# Fitting an antibody to a ParB/Sulfiredoxin domain-containing protein

Let us begin with an aspartate. It sat in a loop between a run of hydrophobic residues and a pair of arginines on our target, a ParB/Sulfiredoxin domain-containing protein from Arcobacter ellisii.

Target sequence: MKLDEIIILDRLRSINTDMISPLSDSIQRNGLLNPITINQNNILISGYHRYTACKELNFETILCNIVNTEDEDKMKLIEIDENLIRAELE

Starting antibody Fv: VH: EVQLVQSGAEVKKPGASVKVSCKASGYNFAASNMHWVRQAPGQGLEWMGRIYIKLDIINYAQKFQGRVTMTRDTSISTAYMELSRLRSDDTAVYYCARRLLDYWGQGTLVTVSS VL: QSVLTQPPSVSEAPRQRVTISCSGSSSNIGDYNVHWYQQLPGKAPKLLIYYDNRRPAGVSDRFSGSKSGTSASLAISGLQSEDEADYYCAAWDDSLGAYVFGGGTKLTVL

A model of the two together, with the target as the first chain:
Amino acid sequence: MKLDEIIILDRLRSINTDMISPLSDSIQRNGLLNPITINQNNILISGYHRYTACKELNFETILCNIVNTEDEDKMKLIEIDENLIRAELE
Amino acid sequence: EVQLVQSGAEVKKPGASVKVSCKASGYNFAASNMHWVRQAPGQGLEWMGRIYIKLDIINYAQKFQGRVTMTRDTSISTAYMELSRLRSDDTAVYYCARRLLDYWGQGTLVTVSS
Amino acid sequence: QSVLTQPPSVSEAPRQRVTISCSGSSSNIGDYNVHWYQQLPGKAPKLLIYYDNRRPAGVSDRFSGSKSGTSASLAISGLQSEDEADYYCAAWDDSLGAYVFGGGTKLTVL
């Protein structure tokens, strides 16, 4: 998946920025071992630290899993639930 | 190279409307969003709103709700901001800026004077 | 007034270090990352720091950001005359449903 096709919603609560540099170092040595998760509309669901690391490394593409969010209400819940998804980044 | 090129300066009378364009290049316009930010002369930055381009989902700052309209035309990679019922305190430089406000247009001076 | 509070101006001698504070609340800086912008005279703002402390490519490591609680700080070391600019902090504010900026800080290098 091309990084520039991924839609990032701006309502993400604070991420642990101290994790990005070590993650970038690991990705350079080992590649991206765990895919990020996007939905069928290319909206980023999880893996914000990995996305940010790959973006800073100037990767053109990124390994993705695709999950289906089936309706407009789920899309709006994902936007609201970005704050709840933050706990998973730990 | 990411570029955001805005339409030229405008002079308007109170009560009129203005529509500023912002043409994007060098990135996937549809997959991003666009912010509009203004700056009155000698003043700070003021966020006006944001449009998610592909989704056509818009958030307006409450101060401008009812006077501002944000649109886009993906076929020409162009975003638009229209401000209606202009008054003298709307005199400002209007900027478009990409997601995270990481790239900014050159600004469009809108002068509202009688 | 601006939702985020910055000193209106700071000044310091060349080669010295200065910090610019940005004070917010739990509805913005407390829950959301801070970004910093440099605006040179007559120019559009330029992203300087994102996600509290990350530098974009091309931004000198003389610039650093930090965040603690509801406050953030931009530090500039090794001051140069070309650092004279206005500096703005920004964050999302959940109670307003908007991005909010600090009032800006004018840096003078004496």
């Amino acid at each position: 998946m091309k990084l520039d096709e991924i839609i990032i919603l701006d309502r993400l609560r604070s991420i642990n920025t101290d994790m990005i540099s070590p993650l970038s170092d690991s990705i350079q040595r080992n590649g991206l071992l765990n895919p990020i998760t996007i939905n069928q509309n290319n909206i980023l669901i999880s893996g914000y630290h990995r996305y940010t690391a790959c973006k800073e490394l100037n990767f053109e593409t990124i390994l993705c899993n695709i999950v289906n969010t089936e309706d407009e209400d789920k899309m709006k819940l994902i936007e609201i639930d970005e704050n709840l998804i933050r706990a998973e980044l730990e | 190279e990411v570029q955001l090129v805005q339409s030229g300066a405008e002079v308007k009378k109170p009560g009129a409307s203005v529509k500023v364009s912002c043409k994007a290049s060098g990135y996937n316009f549809a997959a991003s969003n666009m912010h509009w930010v203004r700056q009155a002369p000698g003043q700070g930055l003021e966020w006006m709103g944001r449009i998610y381009i592909k989704l056509d989902i818009i958030n307006y700052a409450q101060k401008f709700q009812g006077r501002v309209t944000m649109t886009r035309d993906t076929s020409i990679s162009t975003a638009y901001m229209e401000l209606s019922r202009l008054r003298s305190d709307d005199t400002a430089v209007y900027y478009c800026a990409r997601r995270l406000l990481d790239y900014w247009g050159q600004g469009t001076l809108v002068t509202v004077s009688s | 007034q601006s939702v985020l509070t910055q000193p209106p101006s700071v000044s310091e001698a060349p080669r010295q270090r200065v910090t610019i504070s940005c004070s917010g609340s739990s509805s913005n800086i407390g829950d959301y990352n801070v970004h910093w912008y440099q605006q040179l005279p007559g120019k559009a703002p330029k992203l300087l720091i994102y996600y509290d402390n990350r530098r974009p490519a091309g931004v000198s490591d003389r610039f650093s950001g930090s965040k603690s609680g509801t406050s953030a700080s931009l530090a500039i070391s090794g001051l140069q005359s070309e650092d004279e600019a206005d500096y703005y902090c920004a964050a999302w504010d959940d109670s307003l449903g908007a991005y909010v900026f600090g009032g800006g800080t004018k840096l003078t290098v004496l």

Nothing was measured in a lab: structures and outcomes alike came from computational prediction. HC and LC mark the antibody's heavy and light chains, each numbered sequentially.

Our aspartate, target D10, formed a salt bridge with HC R50 and hydrogen bonds with HC N33 and, through its backbone, HC Y52. The heavy chain also covered the hydrophobic target residues I7 to L9, while the light chain followed the loop past target R13 and S14 and reached the helix bearing target E56. Each trial was compared with the parent, the best design up to that point.

## Trial 1: HC L55F

HC L55, in CDR-H2, rested against target I43. Phenylalanine left the modelled interaction about as strong, and the parent was kept. The variant could not be placed reliably, so how the ring fitted remained unknown.

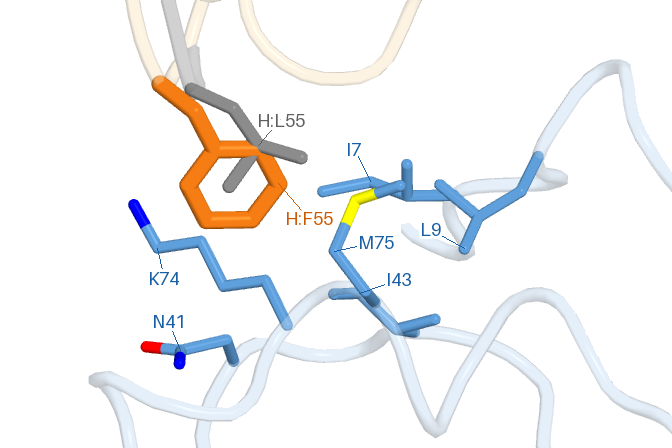
HC L55F near target I7, L9 and I43, with the old side chain gray, the new one orange and target residues blue. Throughout, dashed lines are the polar contacts of just the one model drawn; a bond that most other predictions lack is treated as absent in the text.

## Trial 2: HC R99T with LC N33Y, Y50K and W92R

HC R99 lay against target I8, LC N33 hydrogen-bonded to target S14 and I15, and the framework residue LC Y50 to target E56. LC W92 had no consistent partner. Together, the changes were predicted to destabilize the complex and were dropped. No dependable pose emerged to suggest which was responsible.

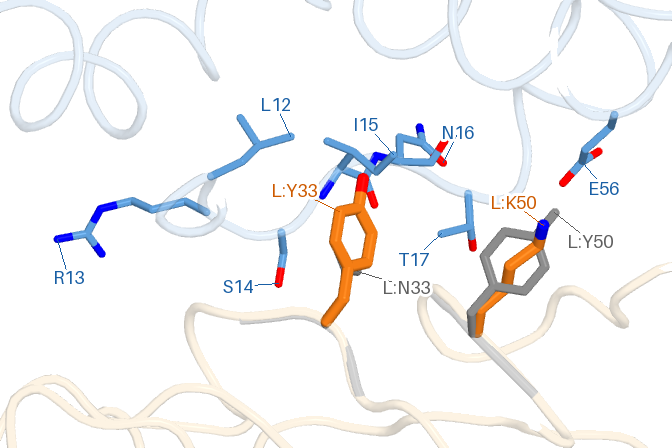
LC N33Y and Y50K, laid onto the parent's pose, with target S14, I15 and E56.

## Trial 3: HC L100D with LC D31G, W92H and Y99W

LC D31, in CDR-L1, formed a salt bridge with target R13 and backbone hydrogen bonds to target S14. In the CDR3 loops, LC Y99 grazed target D10, while HC L100 and LC W92 made no lasting contact. The modelled interaction got stronger, and this variant became the parent.

LC W99 now hydrogen-bonded to target D10, LC H92 brushed it, and LC G31 kept a backbone bond to target S14. The indole NH may have suited the aspartate, though no change was isolated. There were apparent costs too: the salt bridge disappeared, HC D100 sat near the like-charged target D10, and HC R99 left target I8 and lay near target K55.

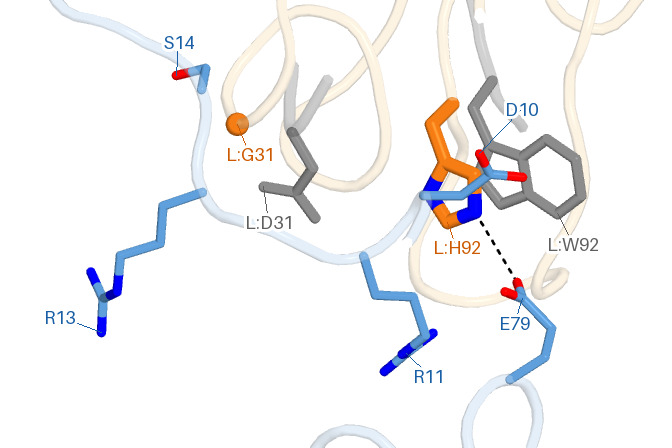
LC D31G and W92H with target D10, R11, R13 and S14.

## Trial 4: HC R99N

That left HC R99, in CDR-H3, holding its positive charge close to that of target K55. Asparagine was predicted to stabilize the complex greatly and was carried forward.

HC N99 only skimmed target D10 and R13, but HC N33 gained hydrogen bonds to both, and HC D100 settled against target R13. A shorter, neutral side chain probably relieved the repulsion and let its neighbours engage the loop.

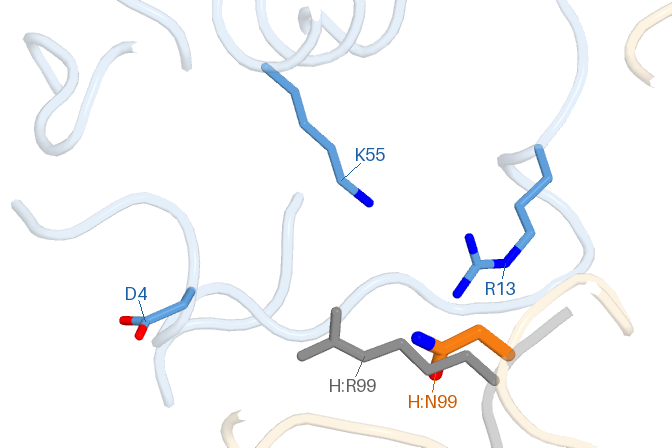
HC R99N with target D4, R13 and K55.

## Trial 5: HC I57R with LC G31D, N33D and H92W

HC I57 lightly touched target E79, LC G31 bonded to target S14, LC N33 to the backbone of target I15, and LC H92 lay against target D10. The modelled interaction became much weaker, so the parent stayed.

New salt bridges joined HC R57 to target E72 and LC D33 to target R11. However, the antibody shifted, and HC N33 lost its bonds to target D10 and R13. The added charge pairs may have come at the expense of the overall fit.

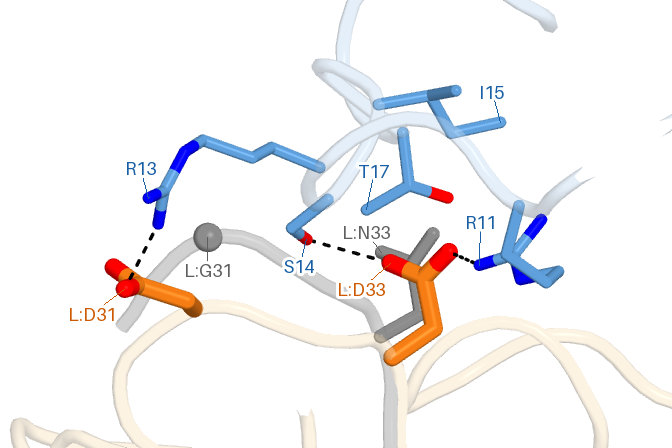
LC N33D and G31D with target R11, R13, S14 and I15.

## Trial 6: HC M34I

HC M34, in CDR-H1, made no regular contact with the target. Isoleucine was predicted to destabilize the complex severely and was rejected. It made no steady contact either, yet HC N33 and LC Y32 both lost hold of target R13. A branched side chain next to HC N33 may have altered how that loop was supported.

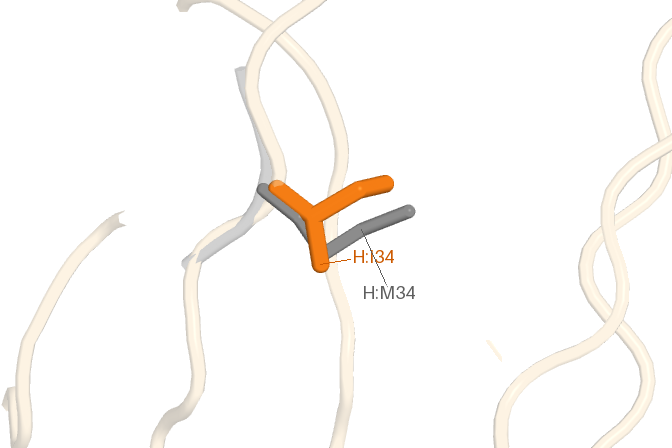
HC M34I, with no target residue close enough to be drawn.

## Trial 7: LC Y50I

In this parent, LC Y50 only just reached target E56. With isoleucine, predicted stability was essentially unchanged, and tyrosine was retained. The faint contact vanished, which suggested that it had contributed little.

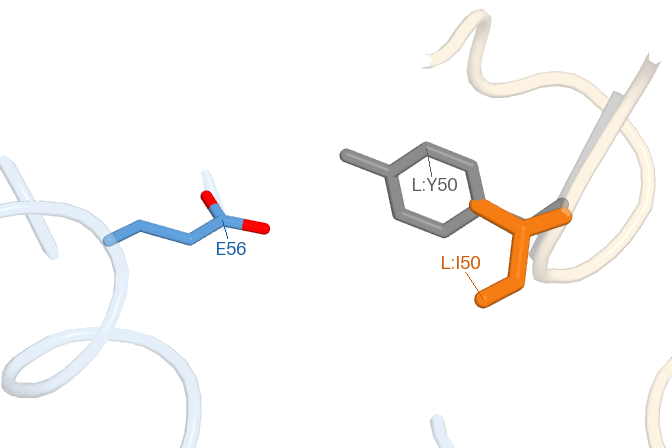
LC Y50I beside target E56.

## Trial 8: LC D52R

LC D52, in CDR-L2, leaned on target T17. Reversing its charge made the modelled interaction far weaker, and the change was discarded. The arginine found a salt bridge with target D18, but HC N33 lost its bond to target R13, LC G31 its bond to target S14, and HC L55 its packing against target I7. Accommodating the long side chain plausibly disturbed the wider interface.

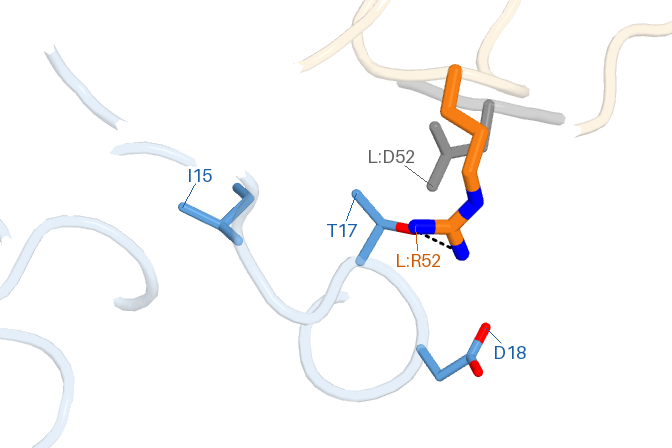
LC D52R with target I15, T17 and D18.

## Trial 9: HC N33S with LC Y32N, S95N and L96M

HC N33 hydrogen-bonded to target D10 and R13. LC Y32 lay across target R11, R13 and S14, while LC S95 and L96 had no steady partners. This set was predicted to destabilize the complex and was not kept.

HC S33 no longer held the target, LC N32 merely grazed target S14, and the other two remained unengaged. Shorter side chains probably fell out of reach, though their effects could not be separated.

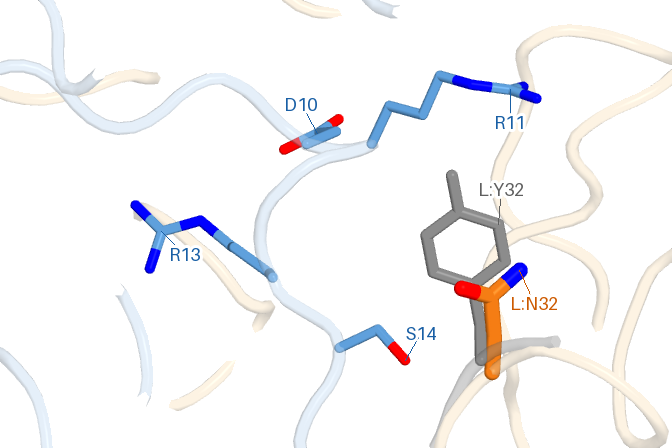
LC Y32N with target D10, R11, R13 and S14.

## Trial 10: LC Y51F

LC Y51, in CDR-L2, pressed against target I15 and hydrogen-bonded to target Y48. Removing its hydroxyl weakened the modelled interaction sharply, and the parent stood.

Phenylalanine touched target I15 and T52 without that bond. Across the interface, HC N33 lost target D10 and R13, and HC D100 also lost target R13. A bulky ring with no polar anchor may have seated the antibody differently.

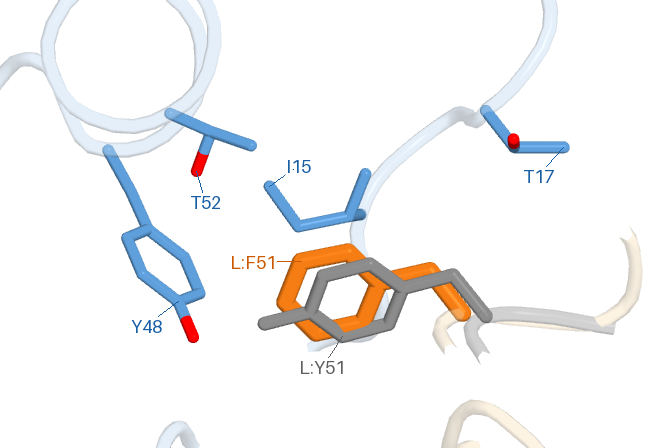
LC Y51F among target I15, T17, Y48 and T52.

## Trial 11: LC Y32E

Besides covering target R11, R13 and S14, LC Y32 hydrogen-bonded to the backbone of target R11. With glutamate the modelled interaction got weaker, so tyrosine stayed. LC E32 made only glancing contact with target R13 and S14, and no salt bridge. These arginines seemed to favor a broad ring here over an opposite charge.

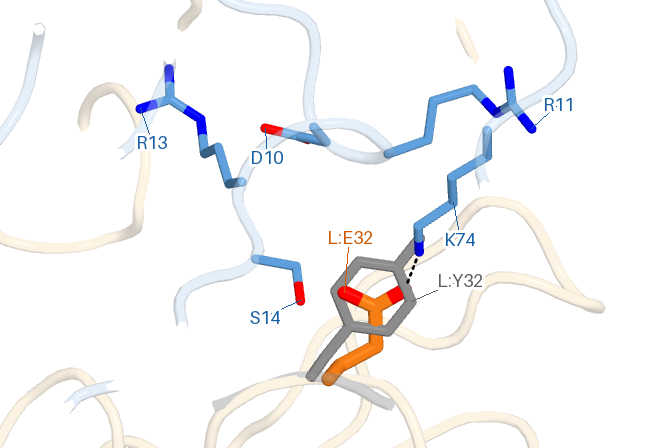
LC Y32E with target R11, R13 and S14.

## Trial 12: HC Y52F and I58R with LC G31I and R54F

HC Y52 touched target L9 and bonded to the backbone of target D10, while HC I58 had no lasting contact. LC G31 bonded to target S14, and LC R54 formed a salt bridge with target E56. The combination was predicted to be strongly destabilizing and was dropped.

HC F52 kept target L9 but lost the hydrogen bond, and LC F54 traded the salt bridge for packing against target T17 and I20. LC I31 still bonded through its backbone, HC R58 found no partner, and the pose moved. The lost polar links may have helped to orient the antibody.

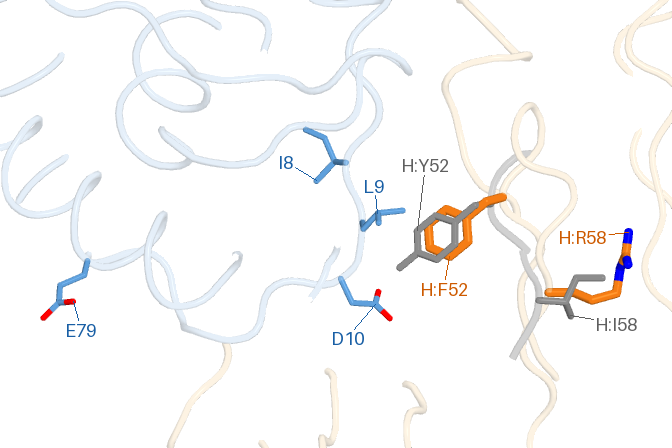
HC Y52F and I58R with target I8, L9, D10 and E79.

## Trial 13: LC G31Q, Y32W, R54F and G97H

LC G31 and Y32 held the target loop around S14, LC R54 paired with target E56, and LC G97 had no regular partner. The modelled interaction weakened greatly, and the parent remained. Larger side chains might have crowded the loop, but without a reliable pose the contacts could not explain the result.

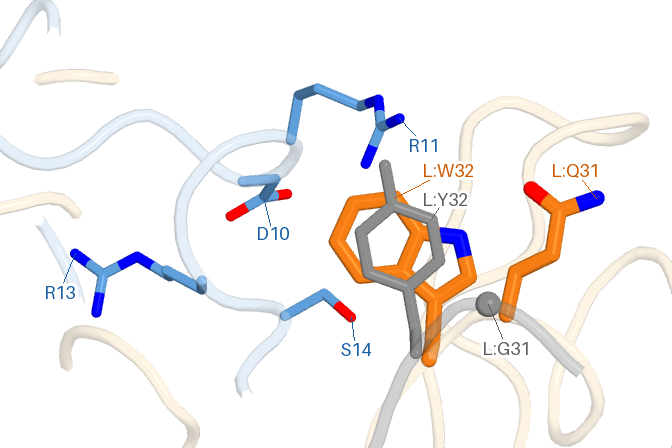
LC Y32W and G31Q with target D10, R11, R13 and S14.

## Trial 14: LC G97D

Here LC G97, which sat in CDR-L3 without steadily touching the target, was changed alone. Aspartate was predicted to stabilize the complex, giving a new parent. It nestled against target R11, and the backbone of LC D94 gained a hydrogen bond to that arginine. The added negative charge likely helped hold target R11 against CDR-L3.

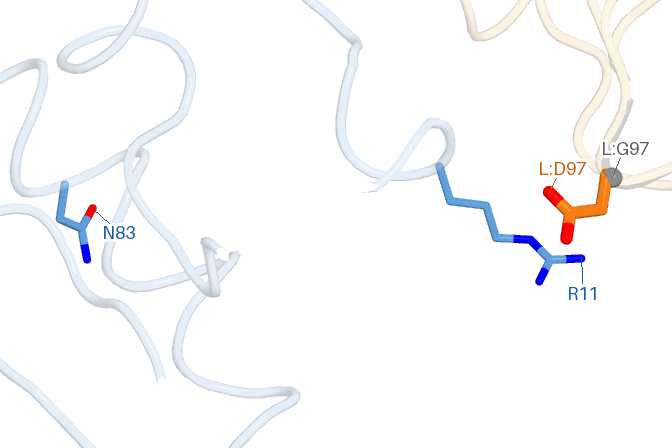
LC G97D with target R11 and N83.

## Trial 15: LC Y51S

LC Y51 lay against target I15 and Y48, still hydrogen-bonding to the latter. Serine made little difference to the modelled interaction and was not adopted. It kept contact with target I15 alone, and LC D52 let go of target T17.

Notice that serine, like phenylalanine, lost the bond to target Y48, so that loss alone could not explain trial 10. Perhaps a small polar residue was easier to accommodate than an unanchored ring.

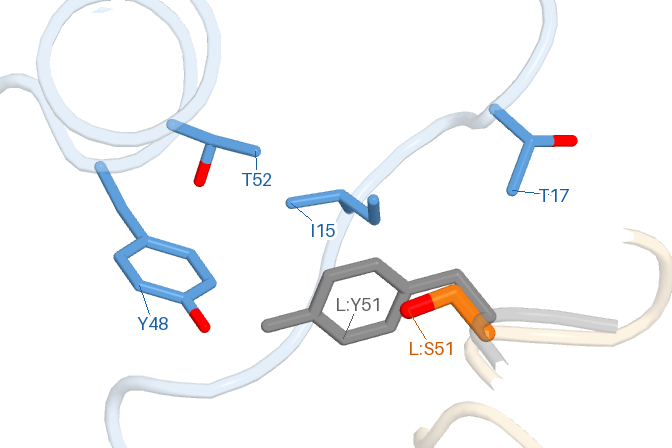
LC Y51S among target I15, T17, Y48 and T52.

## Trial 16: LC H92K

LC H92, in CDR-L3, rested against target D10 and R11. Lysine was predicted to destabilize the complex substantially, so histidine stayed. The lysine formed a salt bridge with target D10 and bonded to its backbone. Meanwhile, HC N33 and D100 lost target R13, HC D100 approached the like-charged target D10, and LC Y32 lost its bond to target R11. The local gain apparently disrupted the surrounding network.

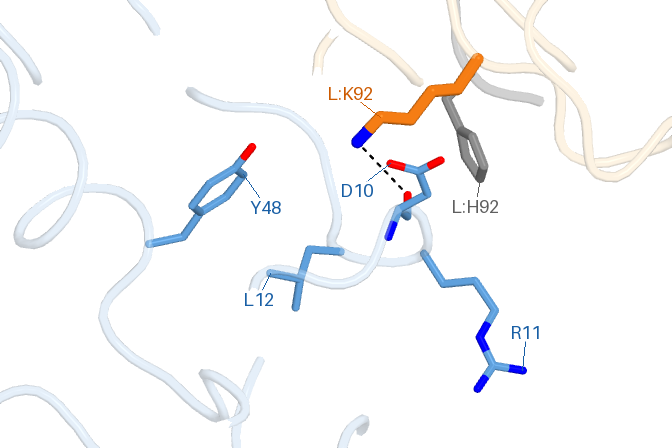
LC H92K with target D10, R11, L12 and Y48.

## Trial 17: HC R50K

HC R50, in CDR-H2, lay against target D10 in a salt bridge. With lysine the modelled interaction became far weaker, and the change was rejected. The bridge survived, but HC N33 lost target R13, and LC Y32 came away from target R13 and S14. Arginine's flat guanidinium group may have positioned the loop in a way that charge alone could not.

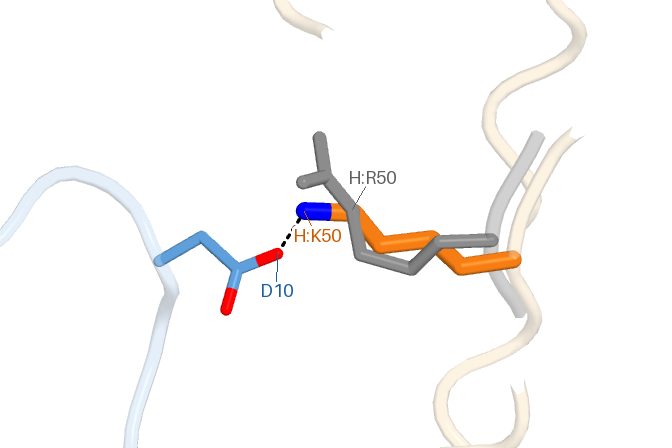
HC R50K beside target D10.

## The design with HC R99N and L100D and LC D31G, W92H, G97D and Y99W

The best design combined the changes from trials 3, 4 and 14. Its interface was confidently predicted, and its modelled interaction was far stronger than at the start.

Final sequence: VH: EVQLVQSGAEVKKPGASVKVSCKASGYNFAASNMHWVRQAPGQGLEWMGRIYIKLDIINYAQKFQGRVTMTRDTSISTAYMELSRLRSDDTAVYYCARNDLDYWGQGTLVTVSS VL: QSVLTQPPSVSEAPRQRVTISCSGSSSNIGGYNVHWYQQLPGKAPKLLIYYDNRRPAGVSDRFSGSKSGTSASLAISGLQSEDEADYYCAAHDDSLDAWVFGGGTKLTVL

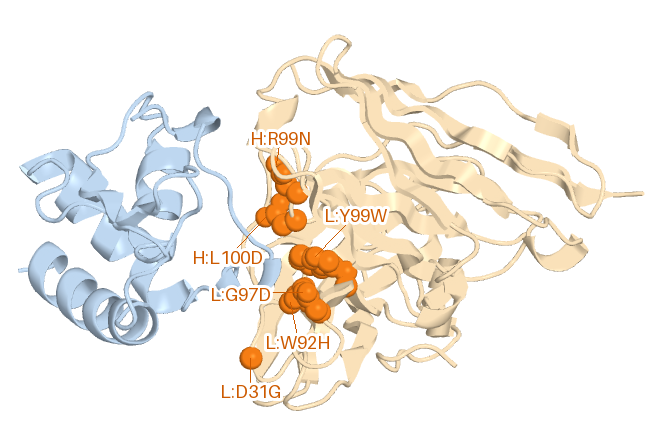
The whole final complex, with the target pale blue, the antibody pale orange and side chains that differ from the start as orange spheres.

So what did this target want? Around target D10, the predictions favored arginine at HC 50 and histidine at LC 92 over lysine, alongside the hydrogen-bond donors HC Y52 and LC W99. For target R11 and R13, they favored the ring of LC Y32, the amide of HC N33 and nearby acids, most clearly LC D97, with a short, neutral asparagine at HC 99. At the edges, the best design kept hydrophobic HC L55 against target I7 and I43, and positive LC R54 against target E56.

The predictions argued against phenylalanine at LC 51, glutamate at LC 32, arginine at LC 52 and isoleucine at HC 34. Many of the large predicted losses shared a broken bond between HC N33 and target R13, even when new salt bridges appeared. Above all, the predictions favored keeping the network around target D10 to S14 intact.